Side-chain choices in a minibinder against a DUF1330 protein

The target, a DUF1330 domain-containing protein from Gammaproteobacteria, or possibly one domain of it: MAGFVIGDTKTPIQMVNLLKFKDKAEYKDGRETELTGEEAYKIYATEVAGHLKKVGGKLIFSGIVSRLVIGEVDELWDWVAIAEYPNRKAMRSMIMDKDYQESEKHRSAGLSGQLNIETKTHQ

The starting binder, 66 residues long: DEDLDFDDLERYVMRAVQLAADDPDVTEEEREEAREAMNAYKYAKKNGASKSELEKLLQKMVDLLQ

Computed backbone of the complex, before any changes:
């Protein structure tokens, strides 16, 4: 064997969120708000910690994008957040949780754009 | 007793089922089952199925996510 184990695995996944905020939060339910997009997202970020823990996950990184060091892009993201889940089913379970769905309304209200990229720790 | 927010249910169920349909950790049979359930819902909606019928199809998708 080449020294690697390949096959069915229950290894954690790390979901990389690249986030762009609206200037003003816009809720789908029409509620009025003075919140910026970033402020609305921060409400979600605070609440999602408990939702993650409930499914065995956790937030492992959160940071403001400060600059592009190497490379060229048309536009940078505002924020990076990385959440770890024990498996993909845990993520689906969180999405189906009604309390998560209420918190997620703040996420959607705050974001003008996102990428949600699955990664796994390399062995 | 709270009114069901159908738009929210549809949104989150479809999101979760799409994730299952693309999940490499489940069998191809399970991925295909997720795709078929999504397609059945889309077909029923396109053909004017009642809200009650659409809710039953969404619940079937919820059950697949167990």
């Amino acid at each position: 064997m080449a020294g690697f184990v390949i096959g069915d695995t229950k290894t954690p996944i790390q979901m990389v969120n690249l986030l762009k905020f609206k200037d003003k939060a816009e809720y789908k339910d029409g509620r009025e708000t003075e919140l910026t997009g970033e402020e609305a997202y921060k409400i979600y970020a605070t609440e999602v910690a408990g939702h993650l823990k409930k499914v065995g996950g956790k937030l492992i990184f959160s940071g403001i994008v400060s600059r592009l060091v190497i490379g060229e892009v048309d536009e940078l993201w505002d924020w990076v957040a990385i959440a770890e889940y024990p498996n993909r089913k845990a993520m689906r379970s969180m999405i189906m949780d009604k309390d998560y769905q209420e918190s997620e309304k703040h996420r959607s209200a705050g974001l003008s754009g996102q990428l949600n990229i699955e990664t796994k720790t390399h062995q | 007793d709270e009114d069901l927010d159908f738009d929210d249910l549809e949104r989150y169920v479809m999101r979760a089922v799409q994730l299952a349909a693309d999940d490499p950790d489940v069998t191809e049979e399970e991925r295909e089952e997720a795709r078929e359930a999504m397609n059945a819902y889309k077909y029923a909606k396109k053909n004017g199925a009642s809200k009650s019928e659409l809710e039953k199809l969404l619940q079937k998708m919820v059950d697949l996510l167990q």

The site is a mostly helical surface where the target's hydrophobic Met91, Ile95 and Met96 lie among charged and polar residues, including Arg88, Arg92, Gln101, Glu104 and Lys105. The binder meets it with helix 1, the following loop and Leu65 of helix 3. All structures and effects described here are computed predictions, not measurements. Each variant is compared with the parent sequence, the best design up to that point. Substitutions are always in the binder.

Q: What follows from changing tyrosine 12 to aspartate in helix 1 and leucine 65 to tyrosine in helix 3?

A: The pair is computed to be unfavorable. In the parent, Tyr12 lies against the target's Ile95, Gln101 and Glu104, hydrogen bonding to Glu104 and the Gln101 backbone, while Leu65 touches the target's Met96. The variant cannot be placed reliably. Removing a ring and putting negative charge near Glu104 is a plausible cause, but the two effects are not separated.

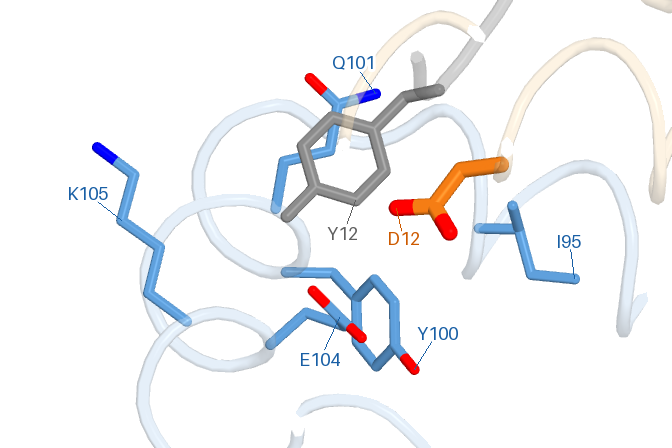
Tyrosine 12 to aspartate, with the old side chain gray, the new one orange, and target residues including Ile95, Gln101 and Glu104 blue. These views use one predicted model apiece and draw its polar contacts as dashes; the discussion ignores those that don't recur across predictions.

Q: How do leucine 9 to lysine and arginine 11 to lysine, both in helix 1, fare?

A: They are expected to enhance affinity, and both enter the parent sequence. Position 9 makes no lasting target contact either way. Lys11 keeps the arginine's salt bridge to the target's Glu104 and hydrogen bond to Ser108, but no longer sits close to the target's positive Lys28. Reduced repulsion may help, although Lys9 could also contribute.

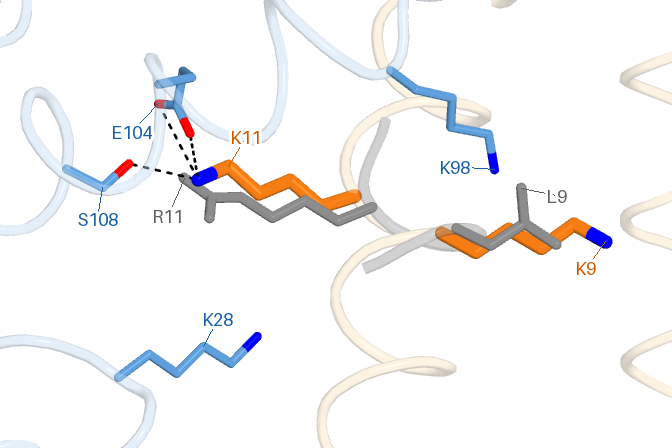
Arginine 11 to lysine and leucine 9 to lysine, with target Lys28, Glu104 and Ser108.

Q: What about arginine 15 to phenylalanine, in helix 1?

A: Predicted binding is essentially unchanged, and the parent stays. Both side chains rest against the target's Ile95, suggesting that a ring can stand in for arginine's hydrocarbon stem. Removing a positive charge near the target's Arg107 brings no net gain.

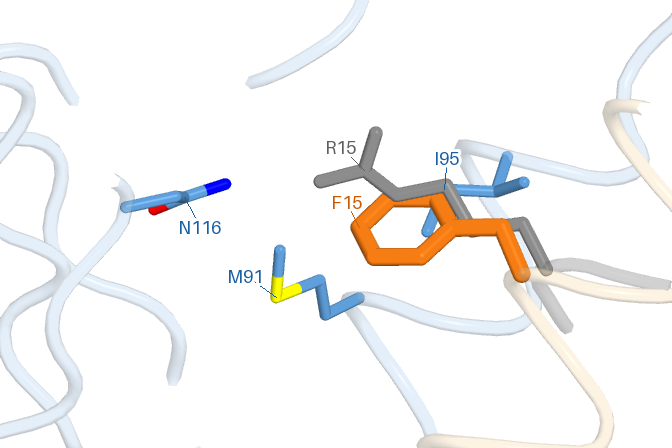
Arginine 15 to phenylalanine, with target Met91 and Ile95.

Q: Suppose tyrosine 12 goes to asparagine, and threonine 27 to serine in the loop?

A: The calculation strongly disfavors this variant, and its position on the target is uncertain. Thr27 has no persistent target contact in the parent, so suspicion falls on losing Tyr12, though this pair cannot establish that.

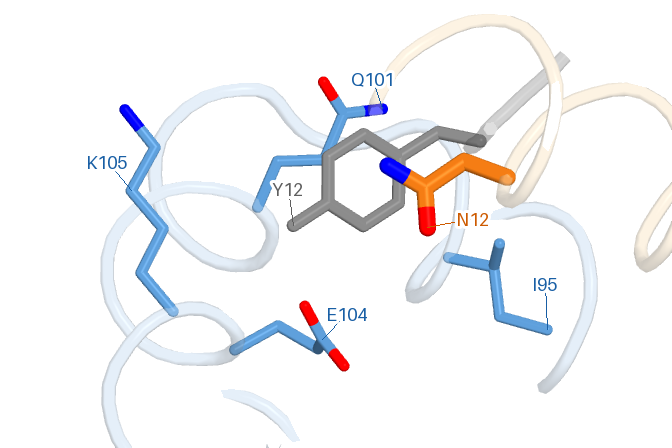
Tyrosine 12 to asparagine, with target Ile95, Gln101 and Glu104.

Q: What does proline 24 to leucine do in the loop?

A: It gives a much poorer predicted binder. Pro24 nestles against the target's Arg88, whereas leucine only grazes it. Proline also restricts the backbone, so it may hold the neighboring binder residues Asp23 and Asp25 toward the target's arginines.

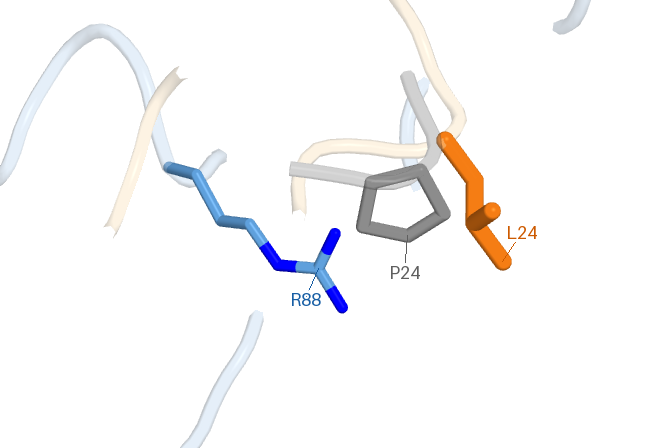
Proline 24 to leucine, with target Arg88.

Q: How does tyrosine 12 to asparagine fare with leucine 65 to valine?

A: The combination is expected to reduce affinity sharply. No dependable binding arrangement emerges. Both side chains shrink, which could weaken contact with the target's Ile95 and Met96 respectively, but their shares are unknown.

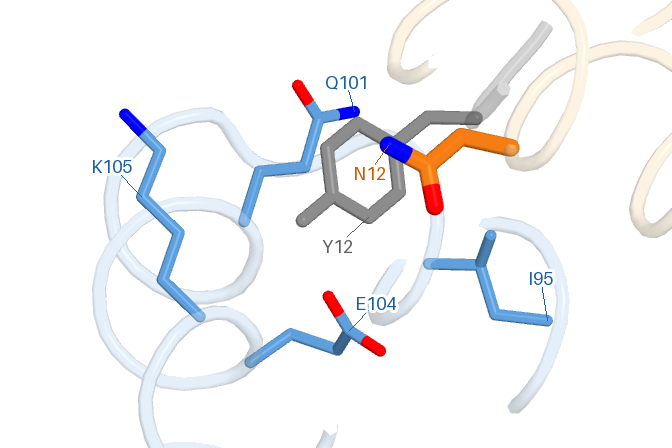
Tyrosine 12 to asparagine, with target Ile95, Glu104 and Lys105.

Q: And tyrosine 12 to asparagine alone?

A: This is computed to be highly unfavorable, again with no reliable placement. The substitution is therefore sufficient for a large loss without Ser27 or Val65. Asparagine can form hydrogen bonds, but probably lacks the reach and broad surface to span the target's Ile95, Gln101 and Glu104.

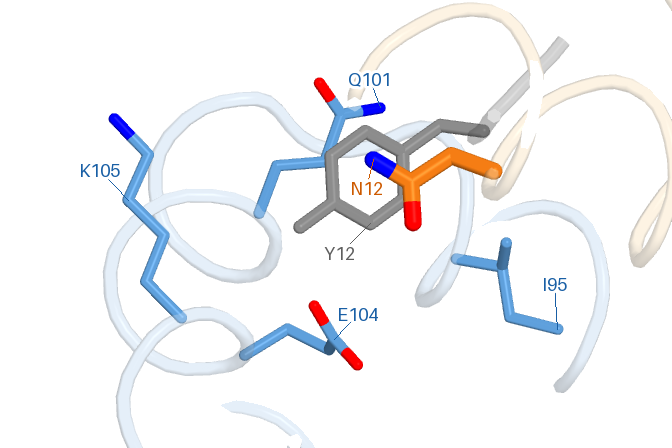
Tyrosine 12 to asparagine, beside target Ile95, Gln101 and Glu104.

Q: What comes of aspartate 5 to glutamate with leucine 19 to isoleucine, both in helix 1?

A: The calculation favors them, and both are carried forward. Position 5 has no regular target contact before or after. Leu19 touches the target's Met91 and Arg92, while Ile19 touches Met91 and Arg88. The binder's Ala16 now reaches Arg92, and its Arg15 is no longer close to the target's Arg107. Isoleucine's branching may seat the helix better, but neither substitution is tested alone.

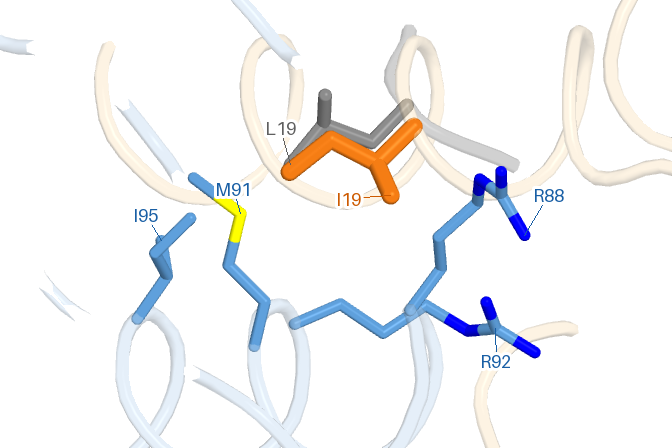
Leucine 19 to isoleucine, with target Arg88, Met91 and Arg92.

Q: What is the effect of aspartate 8 to histidine, in helix 1, with tyrosine 12 to asparagine?

A: The variant is a far poorer predicted binder. Asp8, which in this parent pairs with the target's Lys28, gives way to a histidine that lies against Gln101, Glu104 and Lys105 and takes over tyrosine's hydrogen bonds. Asn12 touches only Gln101. The binder's Ala16 gains contact with Ile95, and its Glu5 pairs with Lys105 but approaches the target's negative Glu102. These new contacts apparently cannot make up for those lost.

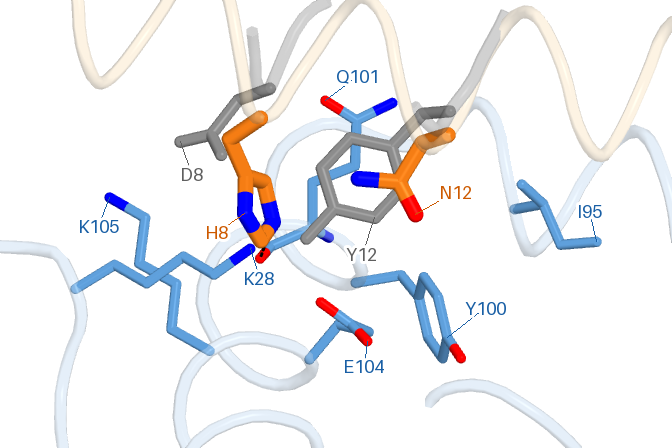
Aspartate 8 to histidine and tyrosine 12 to asparagine, with target Lys28, Gln101, Glu104 and Lys105.

Q: How do tyrosine 12 to asparagine and leucine 65 to valine behave in the present parent?

A: They are heavily disfavored by the calculation, and the docking is again uncertain. Glu5 and Ile19 do not offset shrinking the side chains that meet the target's Ile95 and Met96.

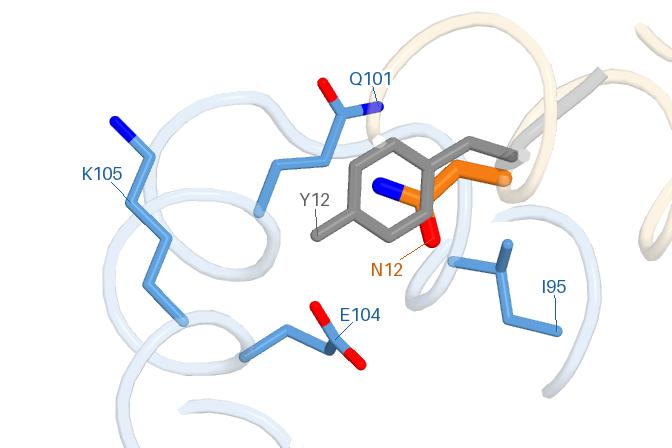
Tyrosine 12 to asparagine, near target Ile95, Gln101 and Lys105.

Q: What about lysine 11 to arginine together with alanine 16 to isoleucine, in helix 1?

A: A large reduction in affinity is expected. The model finds no convincing complex. In the parent, Lys11 engages the target's Glu104 and Ser108, and Ala16 sits against its Arg92 and Met96. Since the starting binder accommodates Arg11, crowding by the bulkier Ile16 is the likelier cause, though it is not isolated.

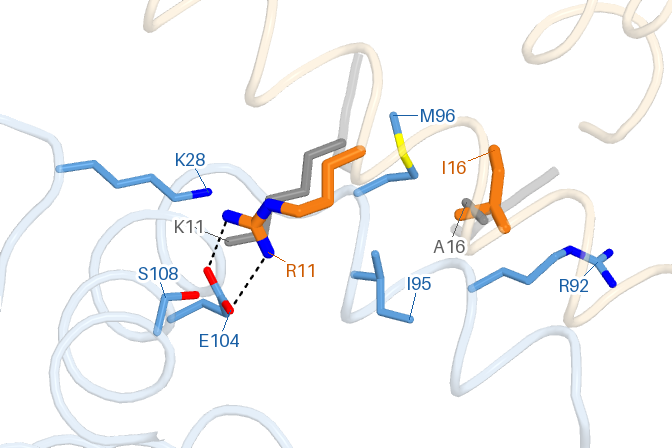
Alanine 16 to isoleucine and lysine 11 to arginine, with target Arg92, Met96, Glu104 and Ser108.

Q: What happens with alanine 20 to leucine, in helix 1?

A: This substitution is computed to be favorable and joins the parent sequence. Both residues contact the target's Arg92, but leucine probably covers more of its hydrocarbon stem. A charged target residue can thus offer a useful surface to a nonpolar side chain.

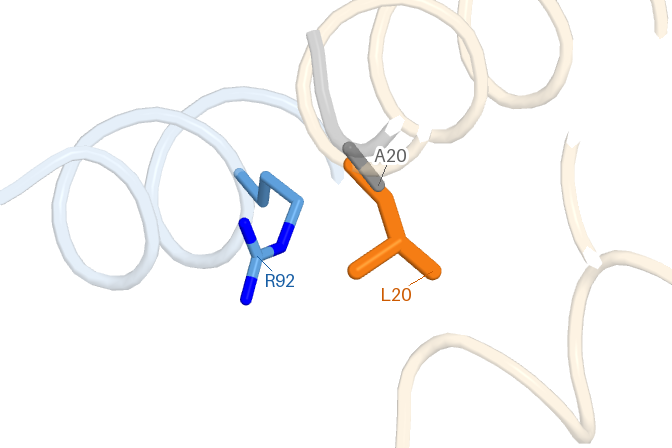
Alanine 20 to leucine, with target Arg92.

Q: With Leu20 present, what does tyrosine 12 to asparagine do?

A: It is expected to reduce affinity. This time the binder can be placed, but Asn12 reaches only the target's Gln101, giving up tyrosine's hydrogen bonds and its contact with Ile95 and Glu104. The loss is milder than before, perhaps because Leu20 helps hold the helix.

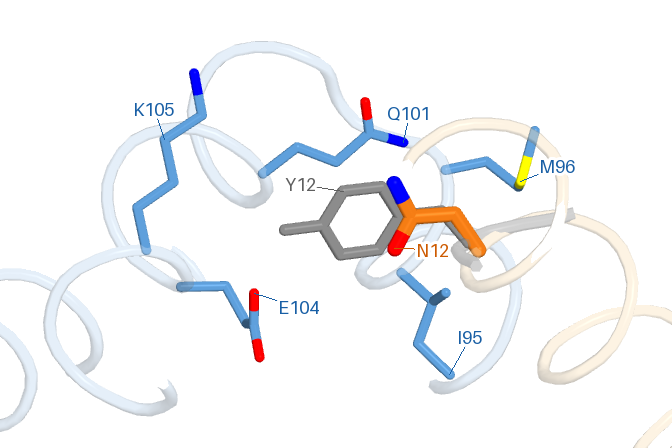
Tyrosine 12 to asparagine, with target Ile95, Met96, Gln101 and Glu104.

Q: How do aspartate 8 to histidine and aspartate 22 to asparagine, both in helix 1, compare with the parent?

A: They make a poorer predicted binder. Position 8 trades its salt bridge with the target's Lys28 for a hydrogen bond to Gln101, and the binder's Ala16 loses touch with Arg92. Position 22 has no stable contact in either form. The lost salt bridge may be responsible, but removing two negative charges could also matter near this largely positive site.

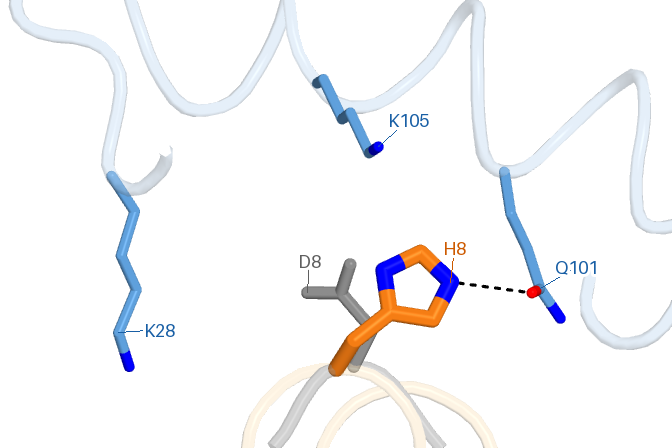
Aspartate 8 to histidine, with target Lys28, Gln101 and Lys105.

Q: What results from asparagine 47 to glutamine, in helix 2?

A: The calculation is indifferent, so the parent is kept. Neither amide makes sustained contact with the target, which fits the lack of effect.

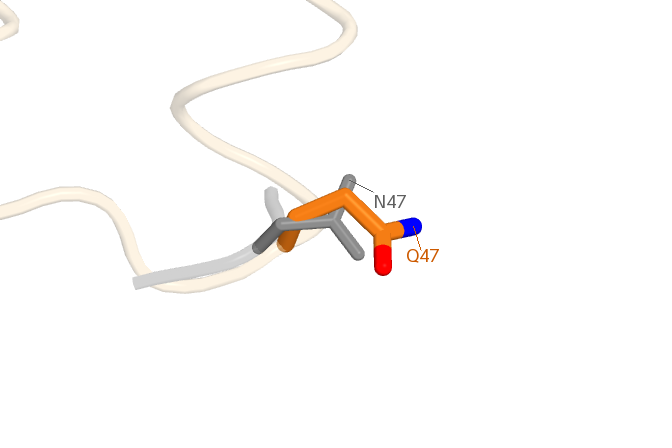
Asparagine 47 to glutamine, with no target residue close enough to be drawn.

Q: And valine 62 to isoleucine, in helix 3?

A: The change is computed to be about neutral and is not adopted. Valine has no consistent target contact, and isoleucine just brushes the target's Met96, seemingly too lightly to matter.

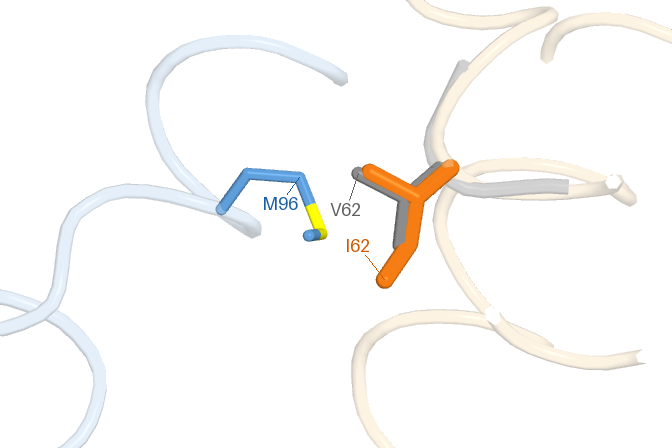
Valine 62 to isoleucine, with target Met96.

Q: What does valine 13 to tryptophan do in helix 1?

A: It is strongly disfavored by the calculation. Val13 fits against the target's Met96, whereas the variant has no trustworthy placement. The large indole probably finds too little room, either at the interface or within the binder's own fold.

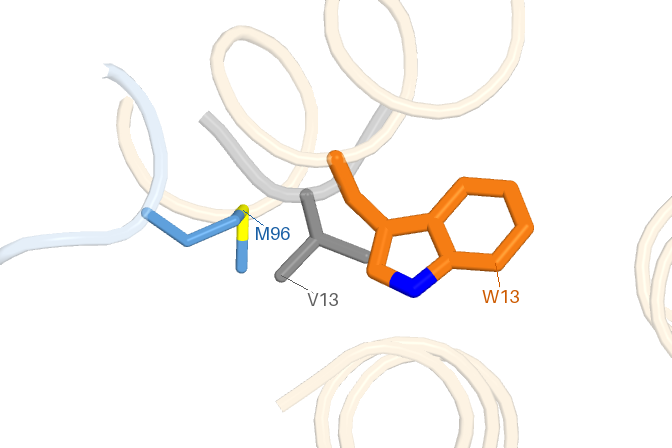
Valine 13 to tryptophan, with target Met96.

Q: What follows from tyrosine 12 to asparagine with methionine 14 to leucine, in helix 1?

A: Affinity is expected to fall steeply, and the parent stays. Asn12 retains only its contact with the target's Gln101. The binder's Leu4 also parts from Lys28, its Lys11 from Ser108, and its Ala16 from Arg92. The loss exceeds that from Asn12 alone in this parent, but position 14 has no steady contact to explain the difference directly.

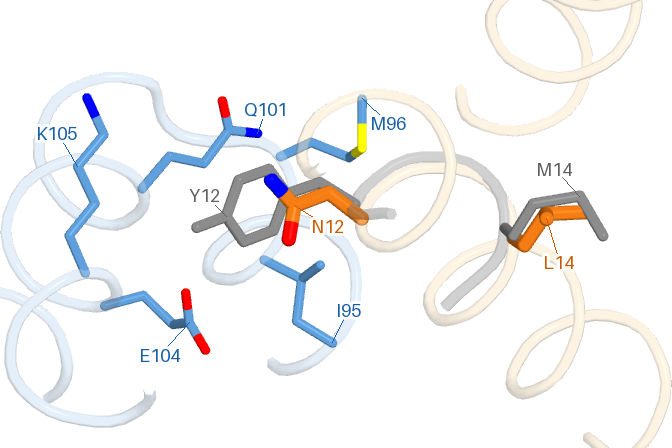
Tyrosine 12 to asparagine and methionine 14 to leucine, with target Ile95, Met96, Gln101 and Glu104.

The best design carries Glu5, Lys9, Lys11, Ile19 and Leu20. It is a far better predicted binder than the start, with a confidently modelled interface.

Its sequence is: DEDLEFDDKEKYVMRAVQILADDPDVTEEEREEAREAMNAYKYAKKNGASKSELEKLLQKMVDLLQ

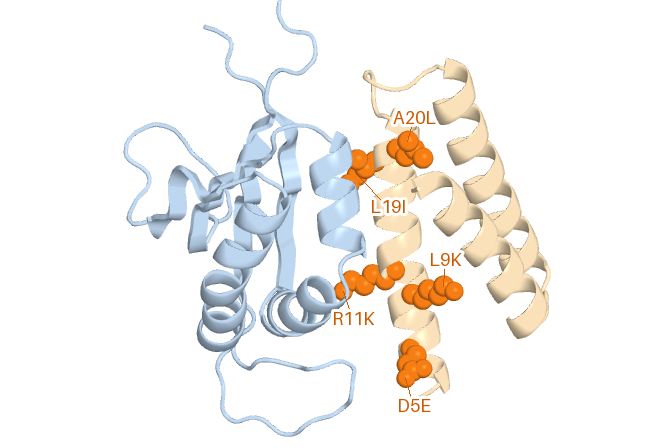
The final complex, with the target pale blue, the binder pale orange, and side chains that differ from the start as orange spheres.

The predictions favor a binder helix anchored by tyrosine at position 12, covering the target's Ile95 and hydrogen bonding to Gln101 and Glu104. Around the target's Met96, they favor keeping the binder's compact Val13 and Ala16, along with Leu65. Nonpolar side chains suit binder positions 19 and 20, with isoleucine against the target's Arg88, Met91 and Arg92, and leucine against Arg92. Position 15 accepts arginine or phenylalanine over Ile95.

At the edges, the favored design matches charges: binder Asp8 with target Lys28, binder Lys11 with target Glu104, and binder Asp23 and Asp25 with target Arg92 and Arg88, flanking Pro24. The calculations argue against a short polar residue at 12, tryptophan at 13 and leucine at 24. Less certainly, because these changes come only in pairs, they also argue against added bulk at 16 and loss of the negative charge at 8.